Our target was a MoaD/ThiS family protein from Nitrospirota. The site spanned helices, strands and loops, with many acidic side chains, an arginine and some nonpolar surface.

Here is the target's sequence: MVTVLVFGLTLRDAVGETEFELEVPEPTTVRKLVEANQDRMGPLLQFLLNREMMIAVNKKVSGEDTVVKDGDIVKFSHQSRTSYDGTRDIPI

We started from this antibody Fv: VH: EVQLVESGGDLVKPGGSLKLSCAASRFPFLIFVMSWVRQTPDKRLEWVATIWGFDNKKYYPDSVKGRFTISRDNAKNTLYLQMSSLRSEDTAMYYCARSNGTKLSYWGQGTSVTVSS VL: DVVMTQTPLSLPVSLGDQASISCRSSQSLVDSNGNTDLHWYLQKPGQSPKVLMYKVSKRASGVSDRFSGSGSGTDFTLKISRVEAEDLGVYFCSQYLDKRFTFGAGTKLELK

Backbone model:
Amino acid sequence: MVTVLVFGLTLRDAVGETEFELEVPEPTTVRKLVEANQDRMGPLLQFLLNREMMIAVNKKVSGEDTVVKDGDIVKFSHQSRTSYDGTRDIPI
Amino acid sequence: EVQLVESGGDLVKPGGSLKLSCAASRFPFLIFVMSWVRQTPDKRLEWVATIWGFDNKKYYPDSVKGRFTISRDNAKNTLYLQMSSLRSEDTAMYYCARSNGTKLSYWGQGTSVTVSS
Amino acid sequence: DVVMTQTPLSLPVSLGDQASISCRSSQSLVDSNGNTDLHWYLQKPGQSPKVLMYKVSKRASGVSDRFSGSGSGTDFTLKISRVEAEDLGVYFCSQYLDKRFTFGAGTKLELK
């Protein structure tokens, strides 16, 4: 299971959920995880493509190509495109 | 606020074809999963089709697979249902719905389809 | 397909009564991820359905705390602690498994 956490009113309103689990039988990427589960979090793809979303995997700042495997925690937060640097660690 | 307006319902003969439309407004249409759900004369609800926003994956129940095609035009904010080989059991009110997660959170007013000789 | 069975199909009440609606599925609604996507919809007279409850026990935005949902696996219940006129209509349970939806036949909540 991968735990998905959705933070912030903008993302939560679009997704309709704040937390859920997804089965991940093989290691994948954050982007592929979202693409495979559009019924739960499809709206996140637009925020991802627009660089309006900060991603953390196991409390470490991550990107769309970060590997996600069974037991990981993936956190999505809304962030302005001009203020997002997807290569930095963000304290949580 | 989310607005969904269905159109294109009509009286058609068995074996006929019909294309339904759903005009969507006041939300970013591209990012949402959209569905068609019908309500038959006995008031039962039956899911008919779903289309994903980005890769346009499509899902159907066996009762309509091969006869109905869901599609979307994201430039026009419009959802479609192309129906062919219509049968009397396809008679229903057809609703357009937007998902938030796995729940159908917003429904239009519906468009009526009658399949009769 | 997952079959959803609602009981009763008609529920006559007086205003102020408690009401209880049962929904039973032909198989467990717990998916491989541990989610239970059992939802409730209310269709008021002359209106389209609106989501009332989701994931068994969570109320949709703006829904009174007089509504509560419970259950697990195959057996689910919607309760109204005190029926008001605005609650009248048809209640549908639904499930989502394997990208597919099915609905119960509905329970009509109506005045005696």
């Amino acid at each position: 299971m991968v735990t998905v956490l959705v933070f912030g009113l903008t993302l939560r309103d679009a997704v309709g959920e704040t937390e859920f689990e997804l089965e991940v039988p093989e290691p994948t990427t954050v982007r592929k995880l979202v693409e495979a589960n559009q019924d739960r979090m499809g709206p996140l793809l637009q925020f991802l493509l627009n660089r309006e979303m900060m991603i953390a995997v196991n409390k470490k700042v991550s990107g769309e190509d970060t590997v996600v495997k069974d037991g990981d925690i993936v956190k999505f937060s809304h962030q302005s495109r001009t203020s997002y640097d997807g290569t930095r660690d963000i304290p949580i | 606020e989310v607005q969904l307006v269905e159109s294109g319902g009509d009286l058609v003969k068995p074996g006929g074809s019909l294309k339904l439309s759903c005009a969507a407004s006041r939300f970013p249409f591209l990012i949402f999963v959209m569905s068609w759900v019908r309500q038959t004369p006995d008031k039962r609800l039956e899911w008919v089709a779903t289309i994903w926003g980005f890769d346009n994956k499509k899902y159907y129940p066996d009762s309509v697979k091969g006869r109905f095609t869901i599609s979307r035009d994201n430039a026009k904010n419009t959802l479609y249902l192309q129906m062919s080989s219509l049968r009397s059991e396809d008679t229903a009110m057809y609703y357009c719905a937007r998902s938030n997660g796995t729940k159908l959170s917003y429904w239009g007013q519906g468009t009526s389809v009658t399949v009769s000789s | 397909d997952v079959v959803m069975t609602q009981t009763p199909l008609s529920l006559p009440v007086s205003l102020g009564d408690q009401a209880s609606i049962s929904c039973r599925s032909s198989q467990s609604l717990v998916d491989s991820n541990g989610n239970t996507d059992l939802h409730w919809y209310l269709q008021k007279p002359g209106q389209s359905p609106k989501v009332l409850m989701y994931k068994v026990s969570k109320r949709a935005s703006g829904v009174s705390d007089r509504f509560s949902g419970s259950g697990s696996g195959t057996d689910f219940t919607l309760k109204i602690s005190r029926v008001e006129a605005e609650d009248l209509g048809v209640y549908f349970c639904s499930q989502y498994l394997d990208k597919r939806f099915t609905f119960g036949a509905g329970t009509k909540l109506e005045l005696k």

Numbering runs sequentially along each chain. Binder residues are called heavy or light, and the rest are the target's. Every structure and outcome here was computed, and none was measured.

Trial 1 changed light N to F at position 33. For this variant, we'd expect binding to be far weaker than the starting design's. The asparagine, in CDR-L1, had rested against the target's M1, E21, L22 and E23 and hydrogen-bonded to the E23 backbone. Phenylalanine could not offer that side-chain bond and may have been too bulky; the model could no longer place the antibody reliably.

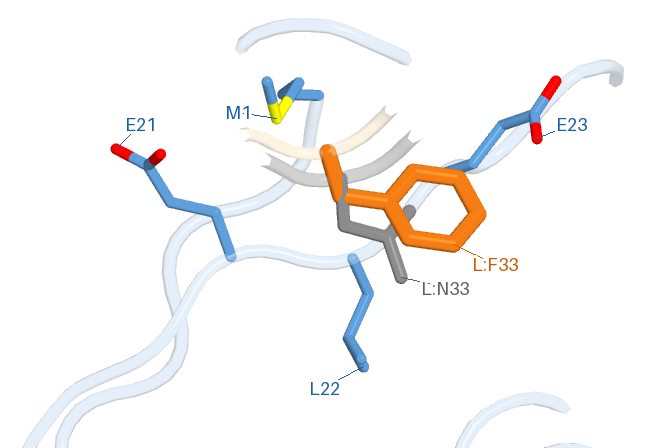
Light N to F at position 33 is shown with target M1, E21, L22 and E23, with the old side chain gray, the new one orange and the target blue. Throughout, dashed lines are the polar contacts of just the one model drawn; only those that persist from model to model count as bonds in the text.

Trial 2 changed heavy S to A at position 105, and the predicted affinity did not really move. Neither side chain at this CDR-H3 position kept a lasting contact with the target, so the hydroxyl seemed dispensable. We stayed with the starting design.

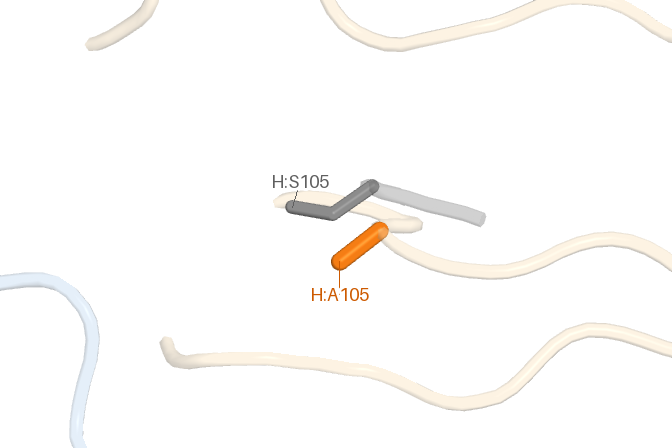
Heavy S to A at position 105 is shown with no target residue close enough to draw.

Trial 3 combined heavy W to Y at position 52, heavy F to Q at position 54 and light Y to N at position 96. When these were introduced, predicted binding was greatly weakened. In CDR-H2, heavy W52 had covered the target's A36, Q38 and D39, and heavy F54 its Q38, L45 and Q46. Light Y96, in CDR-L3, had hydrogen-bonded to D39. No dependable pose emerged, perhaps because so much aromatic surface went at once, though no single edit could be blamed.

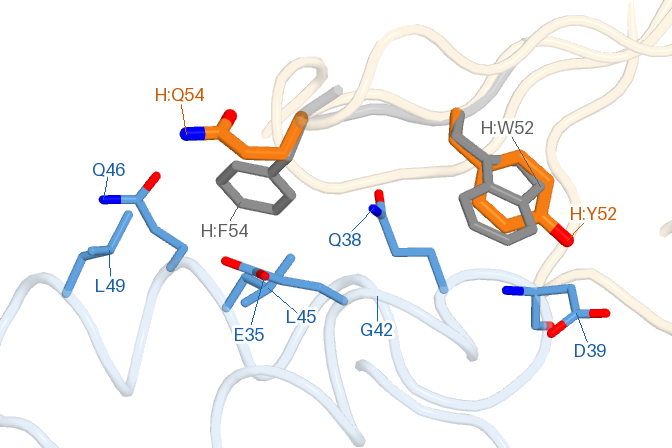
Heavy W to Y at position 52 and F to Q at position 54 are laid onto the earlier pose, near target Q38, D39, L45 and Q46.

Trial 4 changed heavy G to A at position 53 and heavy N to Q at position 100. Relative to the starting design, the pair was predicted to bind better. Heavy position 53 only grazed the target's Q38, before and after. The longer amide at heavy 100 kept its hydrogen bond to the D13 backbone and also reached G16. That reach may have helped, but the edits were not tested separately. Both were carried forward.

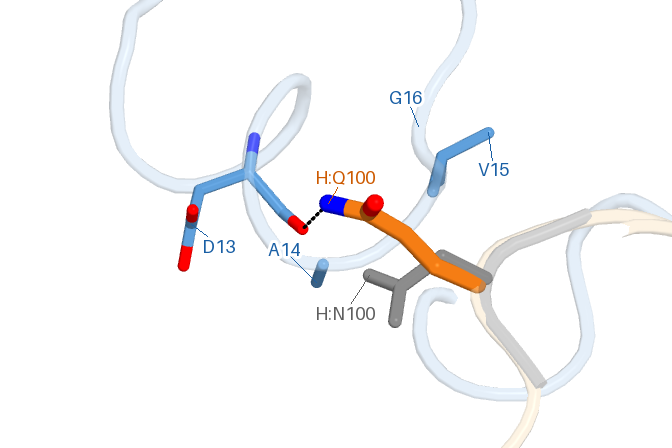
Heavy N to Q at position 100 is shown with target D13, A14, V15 and G16.

Trial 5 brought heavy F to Y at position 54, heavy T to K at position 102 and light S to K at position 32. Bearing these, the binder was predicted to hold the target less strongly. Yet heavy Y54 added a hydrogen bond to the Q46 backbone, and light K32 replaced a hydrogen bond to E23 with a salt bridge. Heavy K102 gained a backbone bond to D39, but put positive charge beside R40, where threonine had simply rested, and light D31 lost its salt bridge to R40. Repulsion plausibly outweighed the gains.

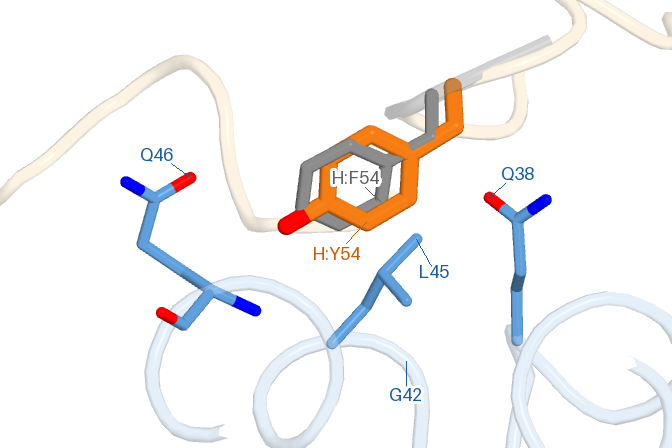
Heavy F to Y at position 54 is shown with target Q38, G42, L45 and Q46.

Trial 6 changed heavy F to W at position 54 and heavy D to Y at position 55. For this variant, the modelled interface bound about as well as the best design so far. The larger ring extended from the target's Q38 and L45 to Q46 and L49, while heavy position 55 swapped a hydrogen bond to Q38 for one to E35. The extra coverage brought no evident benefit, and neither edit was kept.

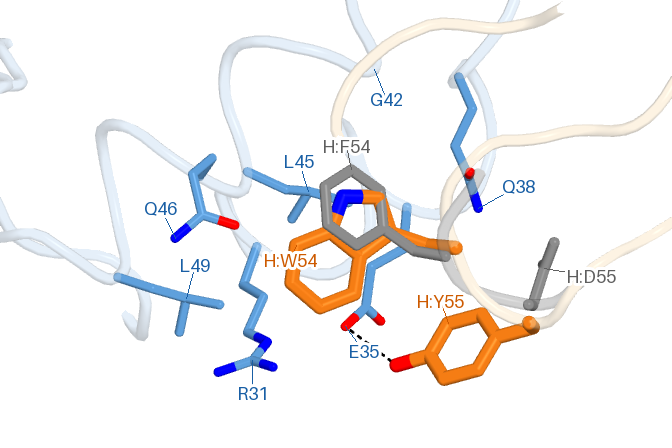
Heavy F to W at position 54 and D to Y at position 55 are shown with target E35, Q38, L45, Q46 and L49.

Trial 7 changed light N to Q at position 35. Here we'd expect binding to be stronger than for the best design so far. The asparagine had hydrogen-bonded to the target's E21 backbone and leaned against R40; glutamine kept only the R40 contact. The contacts did not explain the gain, but we carried the edit forward.

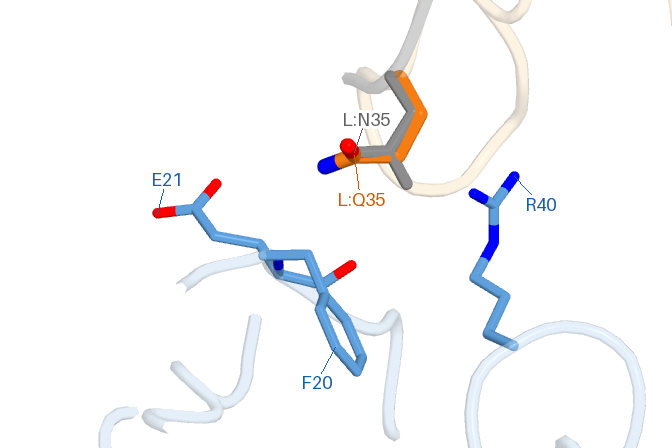
Light N to Q at position 35 is shown with target F20, E21 and R40.

Trial 8 changed light N to Y at position 33 and light Y to D at position 96. Under these edits, predicted affinity dropped sharply, and no trustworthy pose remained. Once more a ring replaced the small amide that had bonded to the target's E23 backbone. Meanwhile, aspartate replaced the tyrosine bonded to D39, where it would presumably face a like charge. Either could have sufficed.

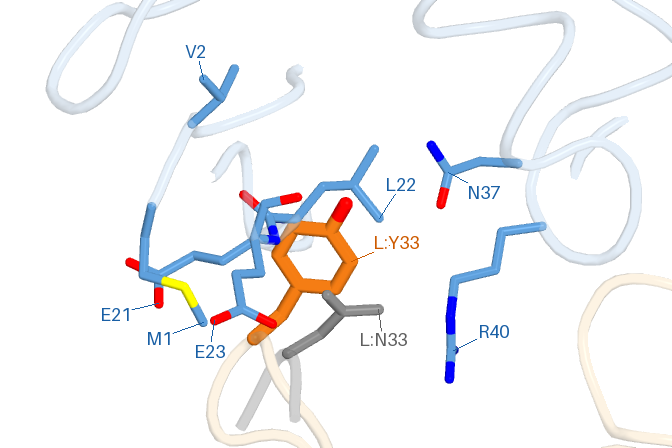
Light N to Y at position 33 is laid onto the earlier pose, near target M1, E21, L22 and E23.

Trial 9 changed heavy G to S at position 101 and heavy K to Y at position 103. When these entered the best design so far, predicted binding was weakened. The glycine's backbone had bonded to that of the target's V15, whereas serine bonded to E17. The lysine had hydrogen-bonded to the G16 backbone, which tyrosine only brushed. Losing this hold on the target's loop may have been the cost, though the edits could not be separated.

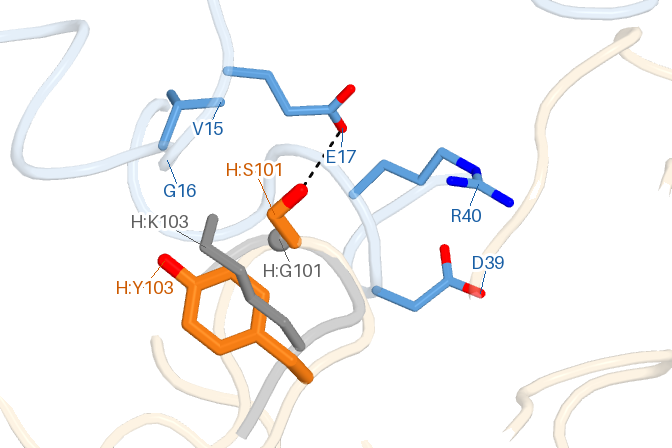
Heavy G to S at position 101 and K to Y at position 103 are shown with target V15, G16 and E17.

Trial 10 changed heavy F to Y at position 32. Relative to the best design so far, it was predicted to bind about the same. Either ring, in CDR-H1, lay against the target's A14 and P43, and the hydroxyl found no partner on the target. We kept phenylalanine.

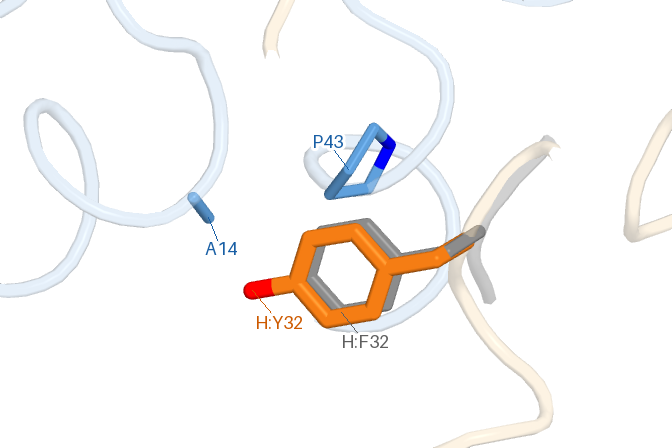
Heavy F to Y at position 32 is shown with target A14 and P43.

Trial 11 combined heavy F to Y at position 32, light S to R at position 32 and light Y to F at position 96. With these, the binder was expected to bind less strongly. Heavy Y32 lost touch with the target's A14. Light R32 formed a salt bridge with E23, which serine had hardly reached, while light F96 stayed against D39 without the hydrogen bond. Since the heavy edit alone had been neutral, suspicion fell on the light edits, perhaps the missing hydroxyl.

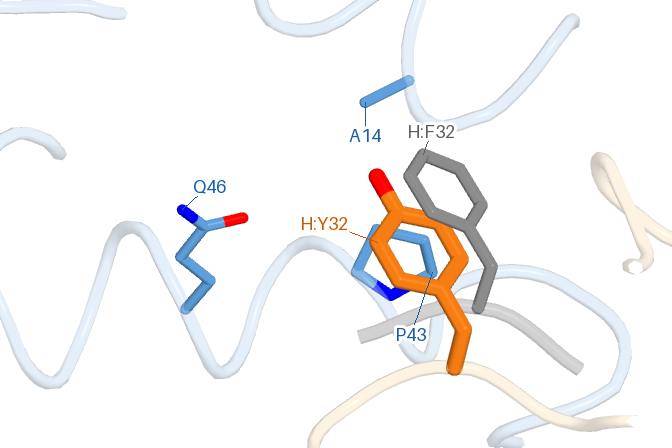
Heavy F to Y at position 32 is shown with target A14, P43 and Q46.

Trial 12 changed heavy G to A at position 101. For this variant, the modelled interface bound better. The backbone bond to the target's V15 gave way to one with D39, and alanine touched E17. Heavy T102 also gained a backbone bond to D39, and heavy Q100 a bond to the A14 backbone. The methyl group may have settled CDR-H3 into a better fit, so losing the V15 bond was not necessarily harmful. This became the best design so far.

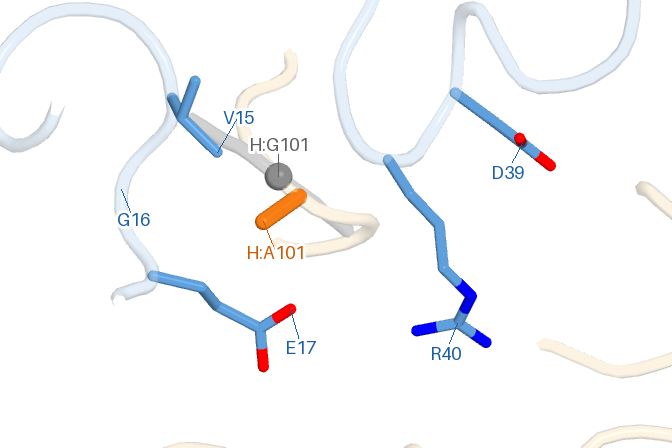
Heavy G to A at position 101 is shown with target V15, G16, E17, D39 and R40.

Trial 13 returned to heavy F to Y at position 32. We'd expect binding on par with the best design so far. The ring still met the target's A14 and P43, and a new contact between heavy L30 and Q46 made no evident difference. Phenylalanine stayed.

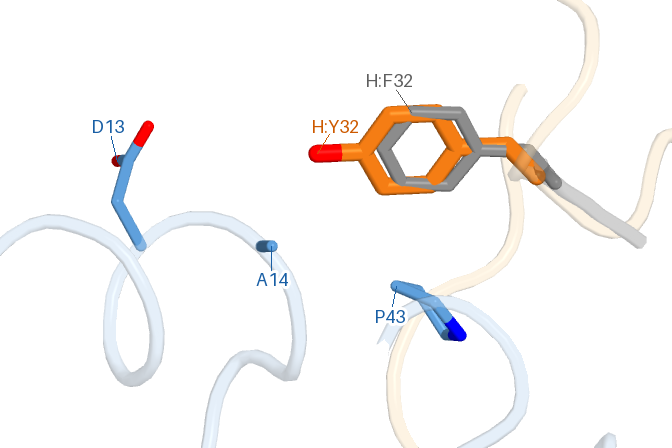
Heavy F to Y at position 32 is shown with target D13, A14 and P43.

Trial 14 changed light G to L at position 34, and under this edit the computed affinity held roughly steady. Leucine, like glycine, only skimmed the target's M1, so its bulk apparently found little to bury. It was not kept.

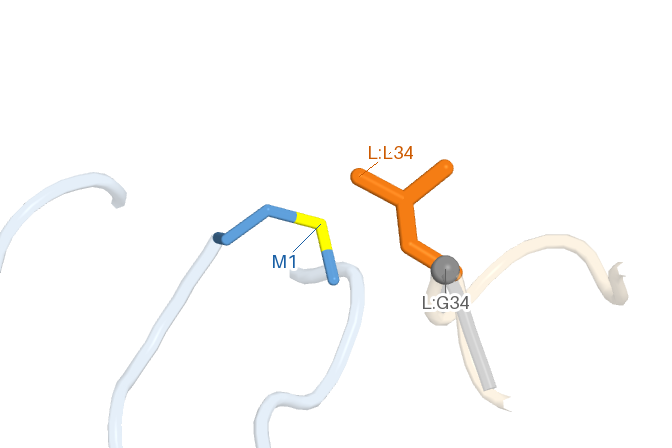
Light G to L at position 34 is shown with target M1.

Trial 15 combined heavy L to G at position 30, light V to L at position 30 and light D to L at position 37. When these were introduced, predicted binding improved. Heavy position 30 gave up a glancing contact with the target's Q46, and light position 30 had no persistent contact either way. Light positions 37 and 31 lost their salt bridges to R40, while light Q35 now hydrogen-bonded to it and light K99 rested against D39. Burying charges costs solvation, so a neutral partner may have suited R40, but no edit was isolated. All three were kept.

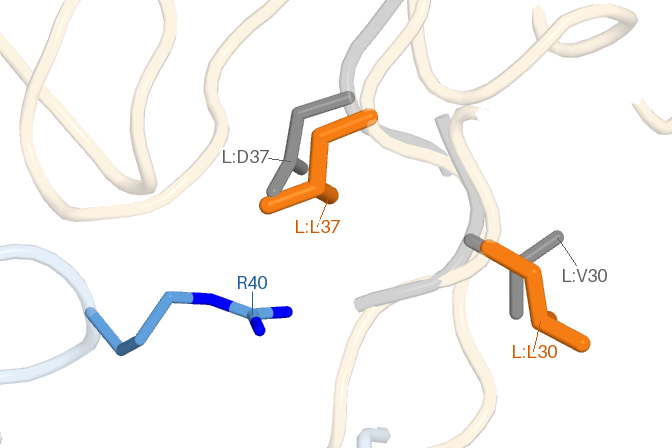
Light D to L at position 37 and V to L at position 30 are shown with target R40.

That was the best design overall, predicted to bind far better than the start, with a confidently modelled interface: VH: EVQLVESGGDLVKPGGSLKLSCAASRFPFGIFVMSWVRQTPDKRLEWVATIWAFDNKKYYPDSVKGRFTISRDNAKNTLYLQMSSLRSEDTAMYYCARSQATKLSYWGQGTSVTVSS VL: DVVMTQTPLSLPVSLGDQASISCRSSQSLLDSNGQTLLHWYLQKPGQSPKVLMYKVSKRASGVSDRFSGSGSGTDFTLKISRVEAEDLGVYFCSQYLDKRFTFGAGTKLELK

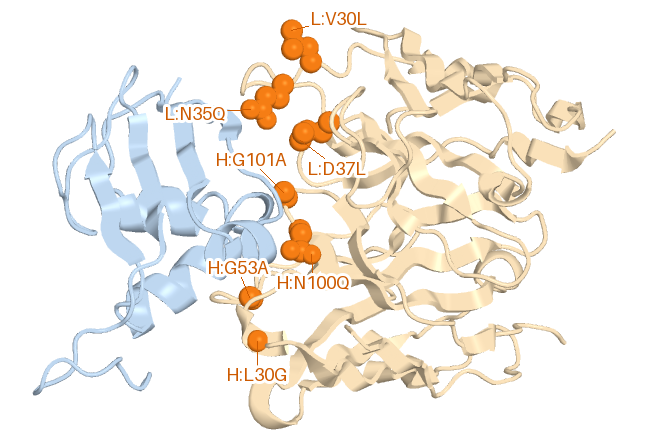
The final complex shows the target pale blue, the binder pale orange and the changed side chains as orange spheres.

So what did this target want? The predictions favored aromatics at heavy 32, 52 and 54, over the target's A14 and P43 and its helical surface around Q38 and L45. They favored glutamine at heavy 100 and lysine at heavy 103, bonding to the backbone at D13, A14 and G16. Alanine at heavy 101 and threonine at heavy 102 met D39 backbone to backbone, while light Y96 and K99 gave D39 a hydrogen bond and a salt bridge. The E23 backbone suited a small amide at light 33, R40 suited glutamine at light 35, and E17 paired with light K55.

The predictions argued against rings at light 33 and, less certainly because these edits came in combinations, against replacing light Y96 or adding positive charge beside R40. Salt bridges alone were a poor guide: variants that gained one to E23 fared worse, and the best design had given up those to R40.